Side-chain recognition at the surface of a response regulatory domain

This site on a response regulatory domain-containing protein poses a mixed chemical problem. Glycine-containing loops expose backbone groups that can form hydrogen bonds, while nonpolar side chains lie close to charged ones on the neighboring helices. A partner must cover the greasy surface without stranding the polar groups. Here that partner is a 94-residue minibinder that presents two helices. All structures and binding effects described here are computed predictions, not measurements.

Target sequence: MSQNKERPVVFVVEDGDGTRQLSCLVLESYGFTCRSAGSVEEALTLIDSDPRVDVLFSDIHFPGGLTGVDLALKTAYAPYNLPVLLTSGLAVEYVEEILPDGVAFLEKPYTPEQLLTAIRSVMAKRRVLATPGV

Starting binder sequence: MSEEEKEKLKKEILAELEKEQDEKMKEYAPQQDKLMELTNRVMAIKMLLAAGGENIEELEKELKELQKEIVKLYKEEVEELQPIINRKVAVLAL

Modelled complex:
């Protein structure tokens, strides 16, 4: 890794400890830095304290509290303006009815290669909102 | 107004809208445990289908019905939140 040229940061939000650790290992093997949280509320707290995030990757479904849809609604807009990728076991045609505009989706189960492709696709789109035409 | 002042005002308005969102979400908190149960069953069915067992047509039918129920429940919450989302979008357009 080059000095002062940091790997892109993927923030993973996943309530299952083993699944969360596996996702981070996969992402790190592809050249990302992984940060993570076990809940949406924890993720928001960590991001507020340290905003180094290039992509937010989250489950939709969590026990109790806020959902990944809530997370996307809070973070895809100002002040965060984060690229967001949500994941769920729901088929994409069902999820499209509940996704916020501009939020990407990855259906479970997915392979490591599918995760990488989705993350890169979301990162490629993040510059669309940088200059809203003022 | 400076960009700093505009950004501060936007953050204040968005914070108020987030409070409204939180209050609405509390009305739906009881159904989030049910949603988790349903999504766990979806994942279980998808694992069974991937394993290539018996009853594939029956499992696919159940999977479809579960997903419709899950989306219906999320959509009810999202639709209640839609006016708040519309105001957030309007603030971002300023």
């Amino acid at each position: 890794m080059s000095q002062n040229k940091e790997r892109p940061v993927v923030f993973v939000v996943e309530d299952g400890d083993g699944t969360r650790q596996l996702s981070c290992l996969v992402l790190e093997s592809y050249g990302f830095t992984c940060r993570s949280a076990g809940s949406v509320e924890e993720a928001l707290t960590l991001i507020d304290s340290d905003p180094r995030v290039d992509v937010l990757f989250s489950d939709i479904h969590f026990p109790g509290g806020l959902t990944g849809v809530d997370l996307a609604l809070k973070t895809a807009y100002a002040p965060y303006n984060l690229p967001v990728l949500l994941t769920s076991g729901l088929a994409v045609e069902y999820v499209e009815e509940i996704l916020p505009d501009g939020v990407a989706f990855l259906e479970k189960p997915y392979t490591p290669e599918q995760l990488l492709t989705a993350i890169r696709s979301v990162m490629a789109k993040r510059r669309v909102l940088a200059t809203p035409g003022v | 107004m400076s960009e700093e002042e505009k950004e501060k005002l936007k953050k204040e308005i968005l914070a108020e809208l987030e409070k409204e969102q939180d209050e609405k979400m509390k009305e739906y908190a009881p159904q989030q445990d049910k949603l988790m149960e349903l999504t766990n069953r979806v994942m279980a069915i998808k694992m069974l289908l991937a394993a290539g067992g018996e009853n594939i047509e029956e499992l696919e039918k159940e999977l479809k019905e579960l997903q419709k129920e899950i989306v219906k429940l999320y959509k009810e919450e999202v639709e209640e939140l839609q006016p708040i989302i519309n105001r957030k979008v309007a603030v971002l357009a300023l």

Each mutant is compared with the template, the best design so far, which at first is the starting binder.

The change E77→F, in the binder's second helix, is predicted to diminish binding sharply. The glutamate lies near the target's D70, so removing it might seem to relieve repulsion, but the mutant has no reliable modelled pose. The ring may be too bulky or too nonpolar for this spot.

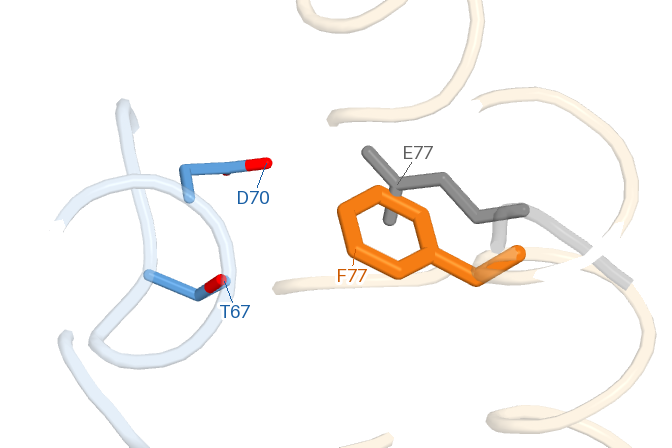
E77→F laid onto the template's pose, with the old side chain gray, the new one orange, and target residues T67 and D70 blue. Throughout, dashed lines are the polar contacts of just the one model drawn; the discussion ignores those that don't recur across predictions.

With K75→I, on the same helix, predicted affinity holds steady. Lysine only grazes the target's E97 and I98, whereas isoleucine rests against both, and binder D33 gains a hydrogen bond to the backbone of target G64. The added contacts bring no evident advantage, and the template keeps lysine.

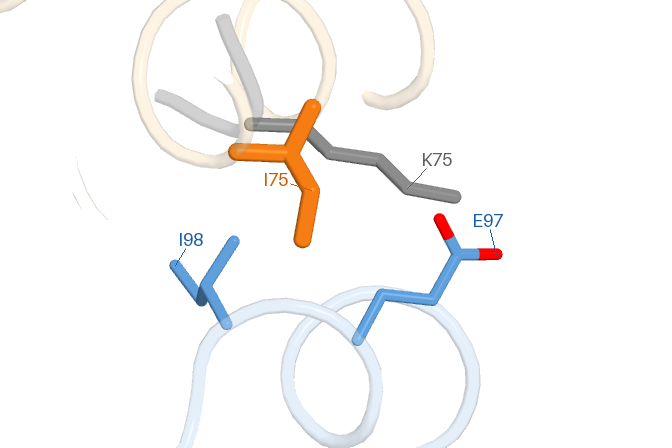
K75→I beside target residues E97 and I98.

In the first helix, K46→D greatly decreases predicted affinity. Lysine donates a hydrogen bond to the backbone of target G89. Aspartate is shorter, oppositely charged and unable to donate that bond, which may be why the mutant cannot be placed with confidence.

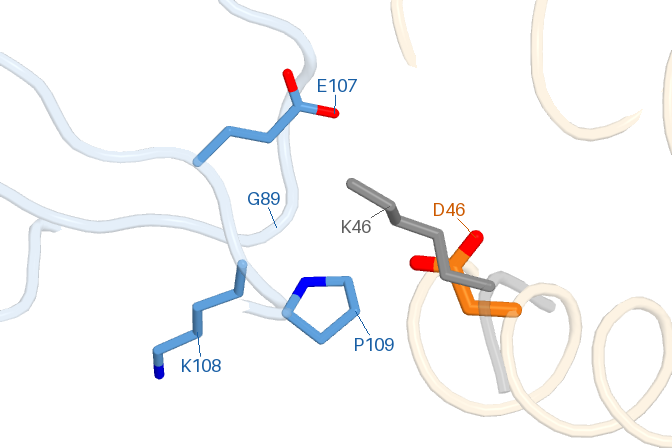
K46→D laid onto the template's pose, with target G89, E107, K108 and P109.

M25→H, also in the first helix, is predicted to diminish binding. Methionine lies against the target's L66 and D70; histidine keeps the L66 contact and hydrogen-bonds to D70. The new bond apparently does not repay the loss of flexible, nonpolar packing.

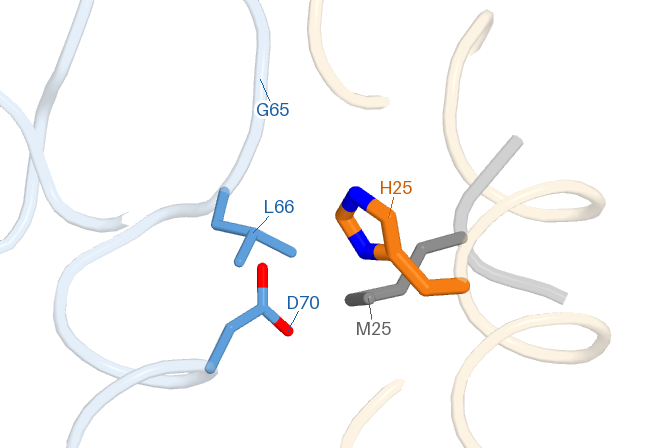
M25→H with target G65, L66 and D70.

Earlier in that helix, E18→A leaves predicted binding about the same. Glutamate just brushes target K74, and alanine makes no lasting contact. Binder K68 also leaves target Y94, suggesting that neither contact matters much in this template.

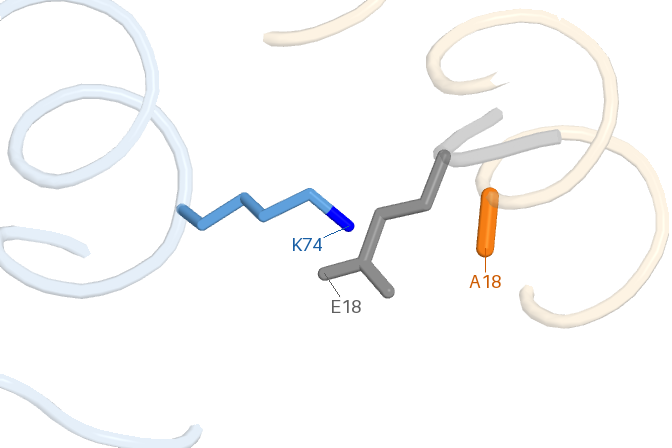
E18→A near target K74.

The second-helix mutant Y74→F matches the template in predicted affinity. Tyrosine nestles among the target's I60, H61, T67 and I98 and hydrogen-bonds to H61. Phenylalanine keeps the packing and adds target V69, while binder T39 takes up a bond to H61. The ring seems to matter more than its hydroxyl, and tyrosine stays.

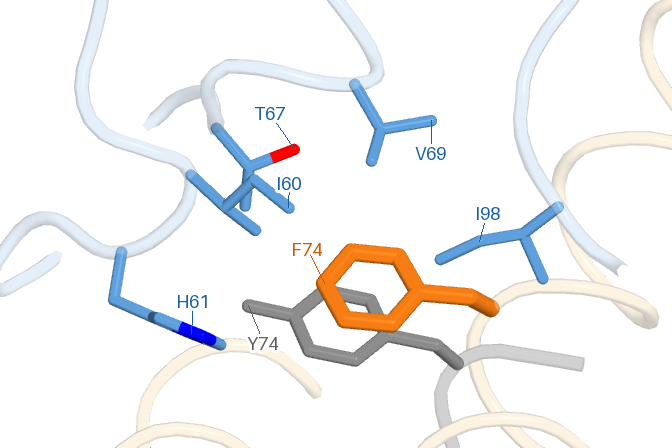
Y74→F among target I60, H61, T67, V69 and I98.

With Q67→R, in the second helix, predicted affinity decreases. Glutamine lies against the target's L90 and Y94 and hydrogen-bonds to the backbone of its A91. The mutant's pose is uncertain, but a longer, charged side chain plausibly fails to fill both roles.

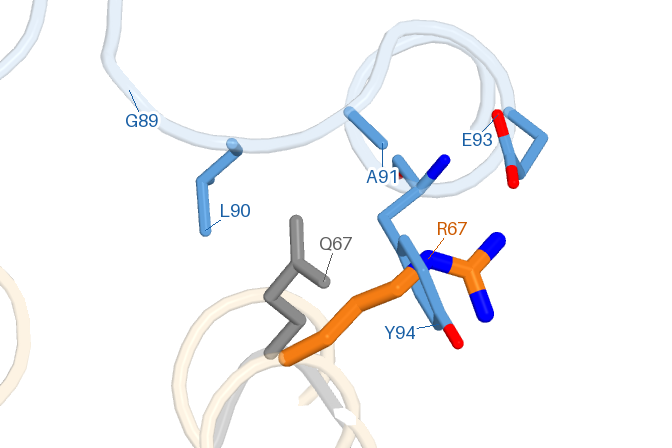
Q67→R laid onto the template's pose, near target L90, A91, E93 and Y94.

E18→G, in the first helix, has no appreciable effect on predicted binding. As with alanine, the glancing contact with target K74 disappears and binder K68 leaves target Y94. Binder D33 gains a bond to the backbone of target G64. Even without a side chain, position 18 appears to cost little.

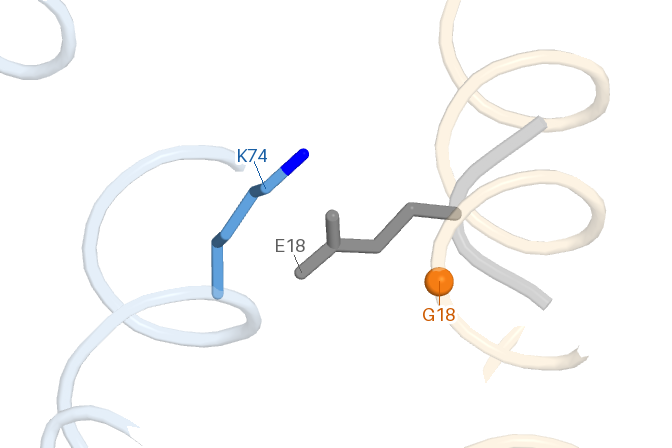
E18→G near target K74.

The change Y74→W in the second helix is predicted to diminish binding severely. No dependable pose replaces tyrosine's fit against the target's I60, H61, T67 and I98. Since phenylalanine is tolerated, the likely obstacle is the size of tryptophan's double ring.

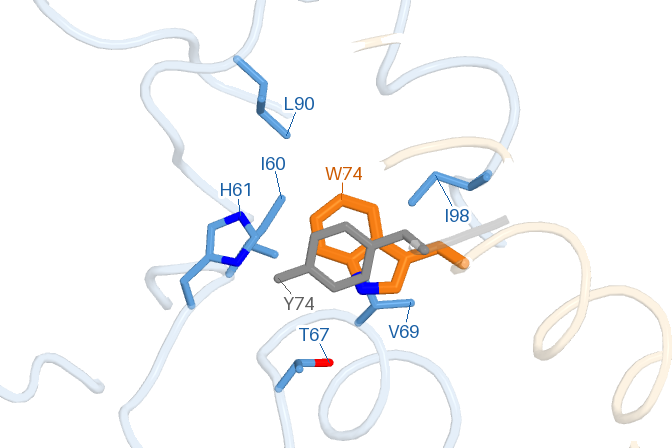
Y74→W with target I60, H61, T67, V69, L90 and I98.

On the same helix, Q67→I lowers predicted affinity. Isoleucine's side chain cannot hydrogen-bond to the backbone of target A91, and the mutant's placement is doubtful. Together with the arginine result, this suggests that the position needs both glutamine's shape and its neutral amide.

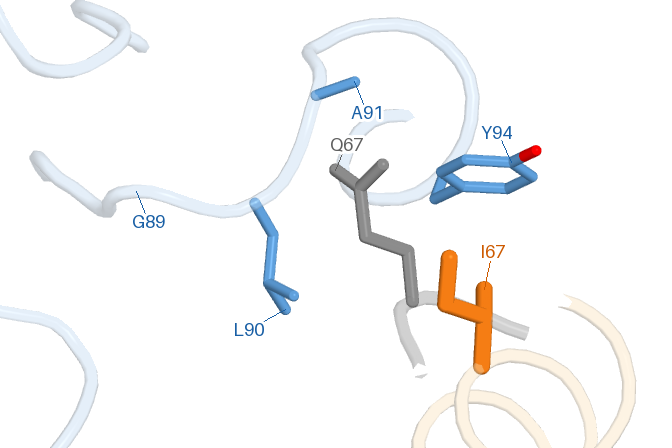
Q67→I with target G89, L90, A91 and Y94.

Near the end of the second helix, L92→Y is predicted to boost binding. Leucine reaches only A78 of a target loop, while tyrosine covers P79 as well, and aromatic rings often pair well with proline. Binder V42 and V89 also settle against target L90 and Y77, respectively, although binder K68 loses target Y94. This mutant becomes the template.

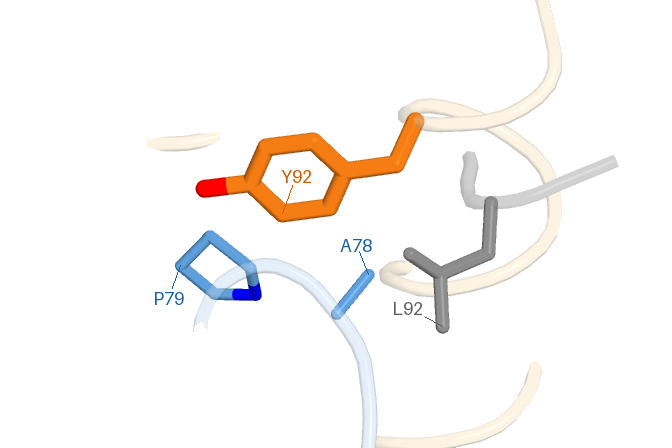
L92→Y at target A78 and P79, with the old binder laid onto the new pose.

When T39→M is added in the first helix, predicted affinity increases. Threonine touches the target's H61, but methionine extends to its G89 and L90 too. The longer, flexible chain probably covers more nonpolar surface, outweighing the lost contact between binder V42 and target L90. The change is carried forward with Y92.

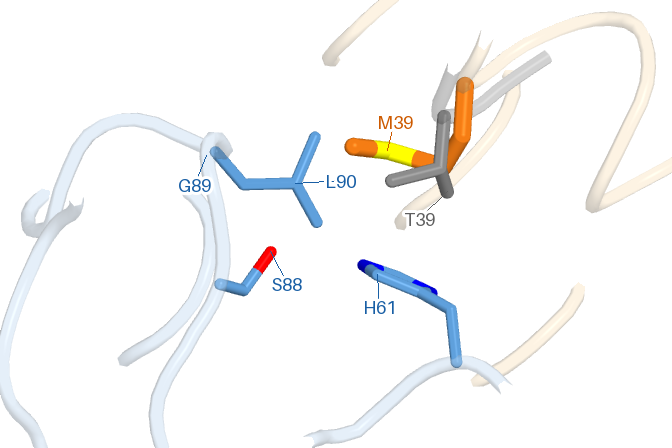
T39→M with target H61, S88, G89 and L90.

Q32→S, also in the first helix, raises predicted affinity. Glutamine leans on target T67, whereas serine hydrogen-bonds to the backbone of target G64 and G65. Glycines leave their backbone accessible, and a short hydroxyl side chain seems well sized to meet it. The template now carries S32, M39 and Y92.

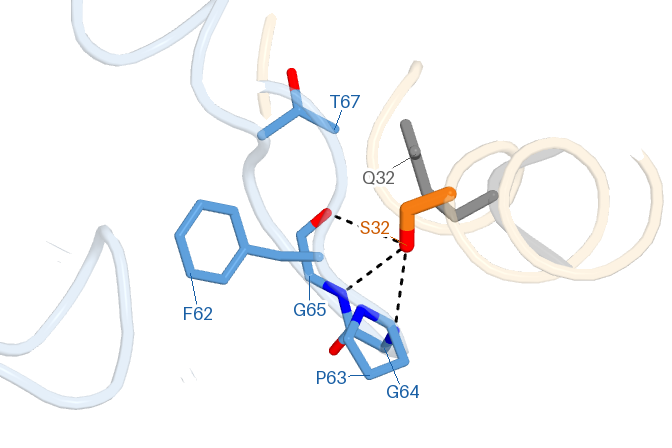
Q32→S beside target F62, P63, G64, G65 and T67.

With I70→T in the second helix, predicted affinity falls steeply. Threonine still touches target L90, but the binder shifts. Its E18 and D22 lose their salt bridges to target K74, its M25 moves from target L66 to G64, and its M43 and K46 meet target K108. Isoleucine's larger, wholly nonpolar side chain may hold the interface in register.

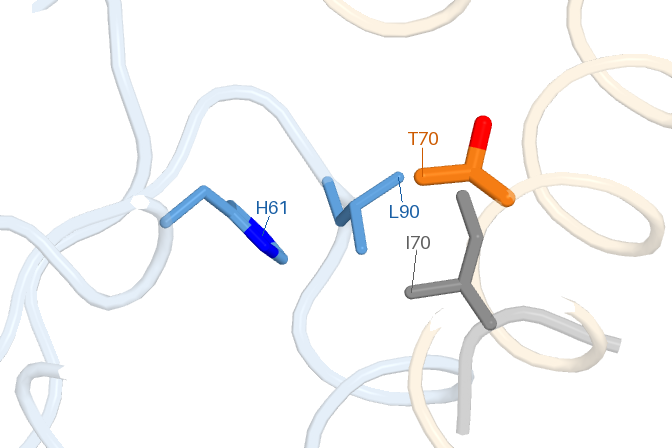
I70→T with target H61 and L90.

Y92→M, at the end of that helix, leaves predicted binding essentially unchanged. Methionine keeps target A78 and gives up P79, but binder L14 now meets both and binder E18 meets P79. These contacts may compensate for the missing ring. The template retains tyrosine.

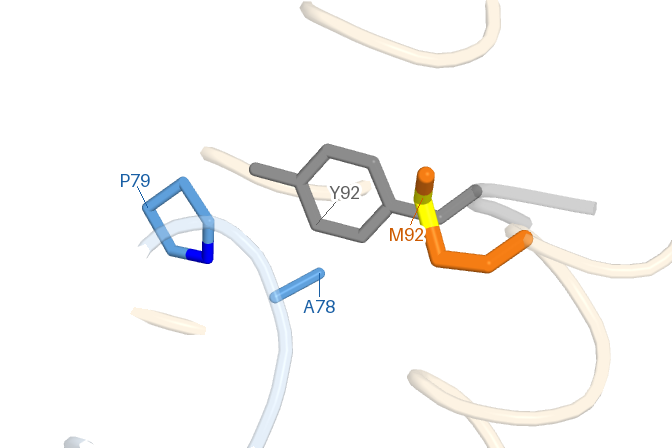
Y92→M beside target A78 and P79.

The first-helix change D22→Y is neutral for predicted affinity. A salt bridge with target K74 gives way to a faint contact with target L66. The bridge may be dispensable because binder E18 also pairs with that lysine in the template.

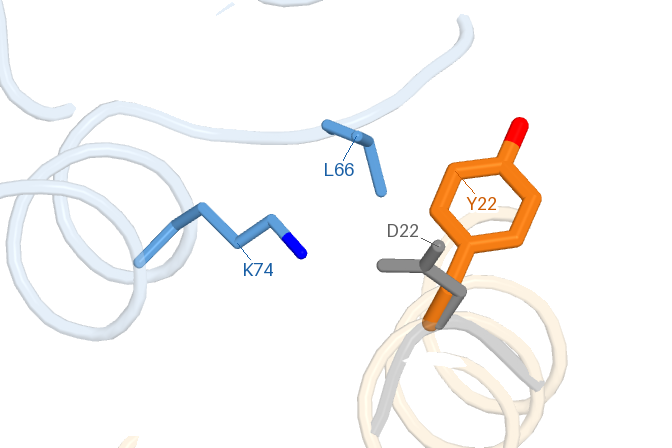
D22→Y with target L66 and K74.

K68→F, in the second helix, is predicted to diminish binding. In the current template lysine lies along target Y94, which phenylalanine scarcely reaches. Other mutants lose this contact without penalty, so the contacts alone do not explain the decrease.

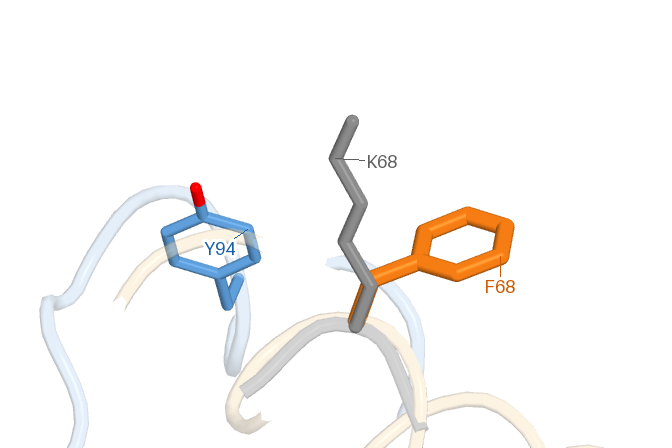
K68→F near target Y94.

One turn away, K64→G makes little difference to predicted binding. Lysine and glycine both sit at the fringe of target Y94, so there is presumably little interaction to lose.

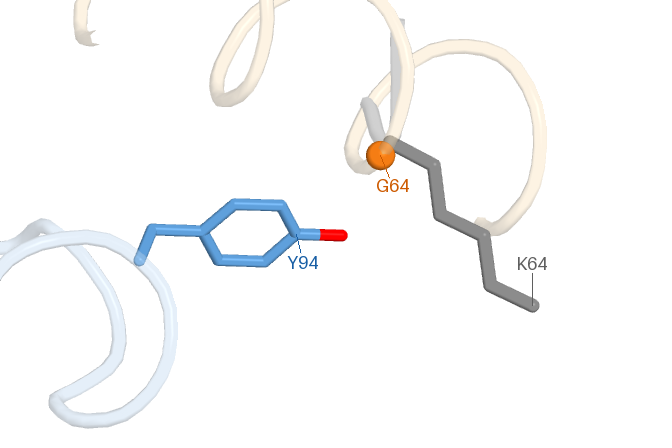
K64→G near target Y94.

S32→H, in the first helix, brings a large decrease in predicted affinity. Histidine bonds to the backbone of target F62 and rests on P63 beside it, but forfeits serine's bonds to target G64 and G65. Serine outranks both glutamine and histidine, suggesting that this loop prefers a small partner.

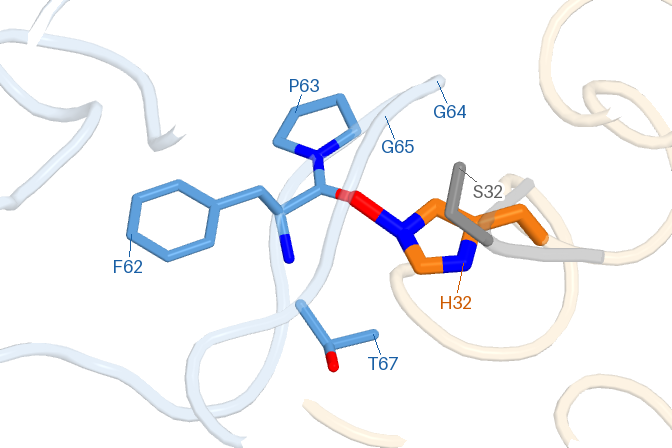
S32→H beside target F62, P63, G64, G65 and T67.

The best design of the series combines Q32→S, T39→M and L92→Y. Its interface is modelled with confidence, and its predicted binding is far better than that of the starting binder.

Final binder sequence: MSEEEKEKLKKEILAELEKEQDEKMKEYAPQSDKLMELMNRVMAIKMLLAAGGENIEELEKELKELQKEIVKLYKEEVEELQPIINRKVAVYAL

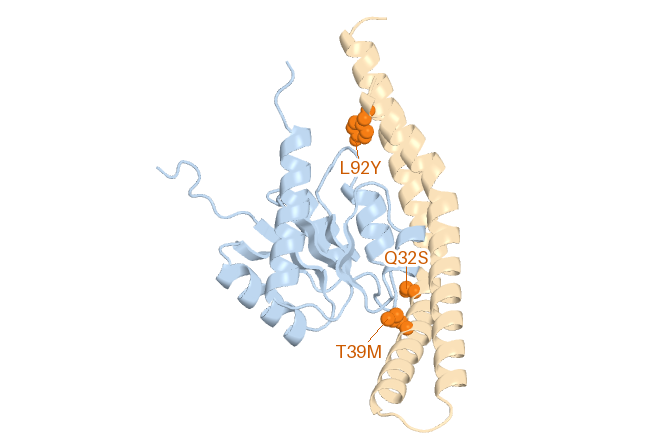
The whole final complex, with the target pale blue, the binder pale orange, and the changed side chains S32, M39 and Y92 as orange spheres.

For this target, the predictions favor a nonpolar center bordered by hydrogen bonds to loop backbone. In the center, binder M39 and I70 cover target L90, and a tyrosine or phenylalanine at binder position 74 fits against target I60, H61 and I98. Around it, a small serine at 32 meets target G64 and G65, a lysine at 46 reaches target G89, and a glutamine at 67 bonds to target A91. Methionine at 25 packs against target L66, and tyrosine or methionine at 92 extends the interface to target A78.

Binder positions 18, 22, 64 and 75 tolerate the replacements tried. The predictions disfavor added ring bulk at 32 and 74, phenylalanine at 68 or 77, more polar residues at 25 or 70, an acid at 46, and arginine or isoleucine at 67. Side chains matched in size and hydrogen-bonding ability to the surface opposite fare best, and an extra contact alone does not ensure higher predicted affinity.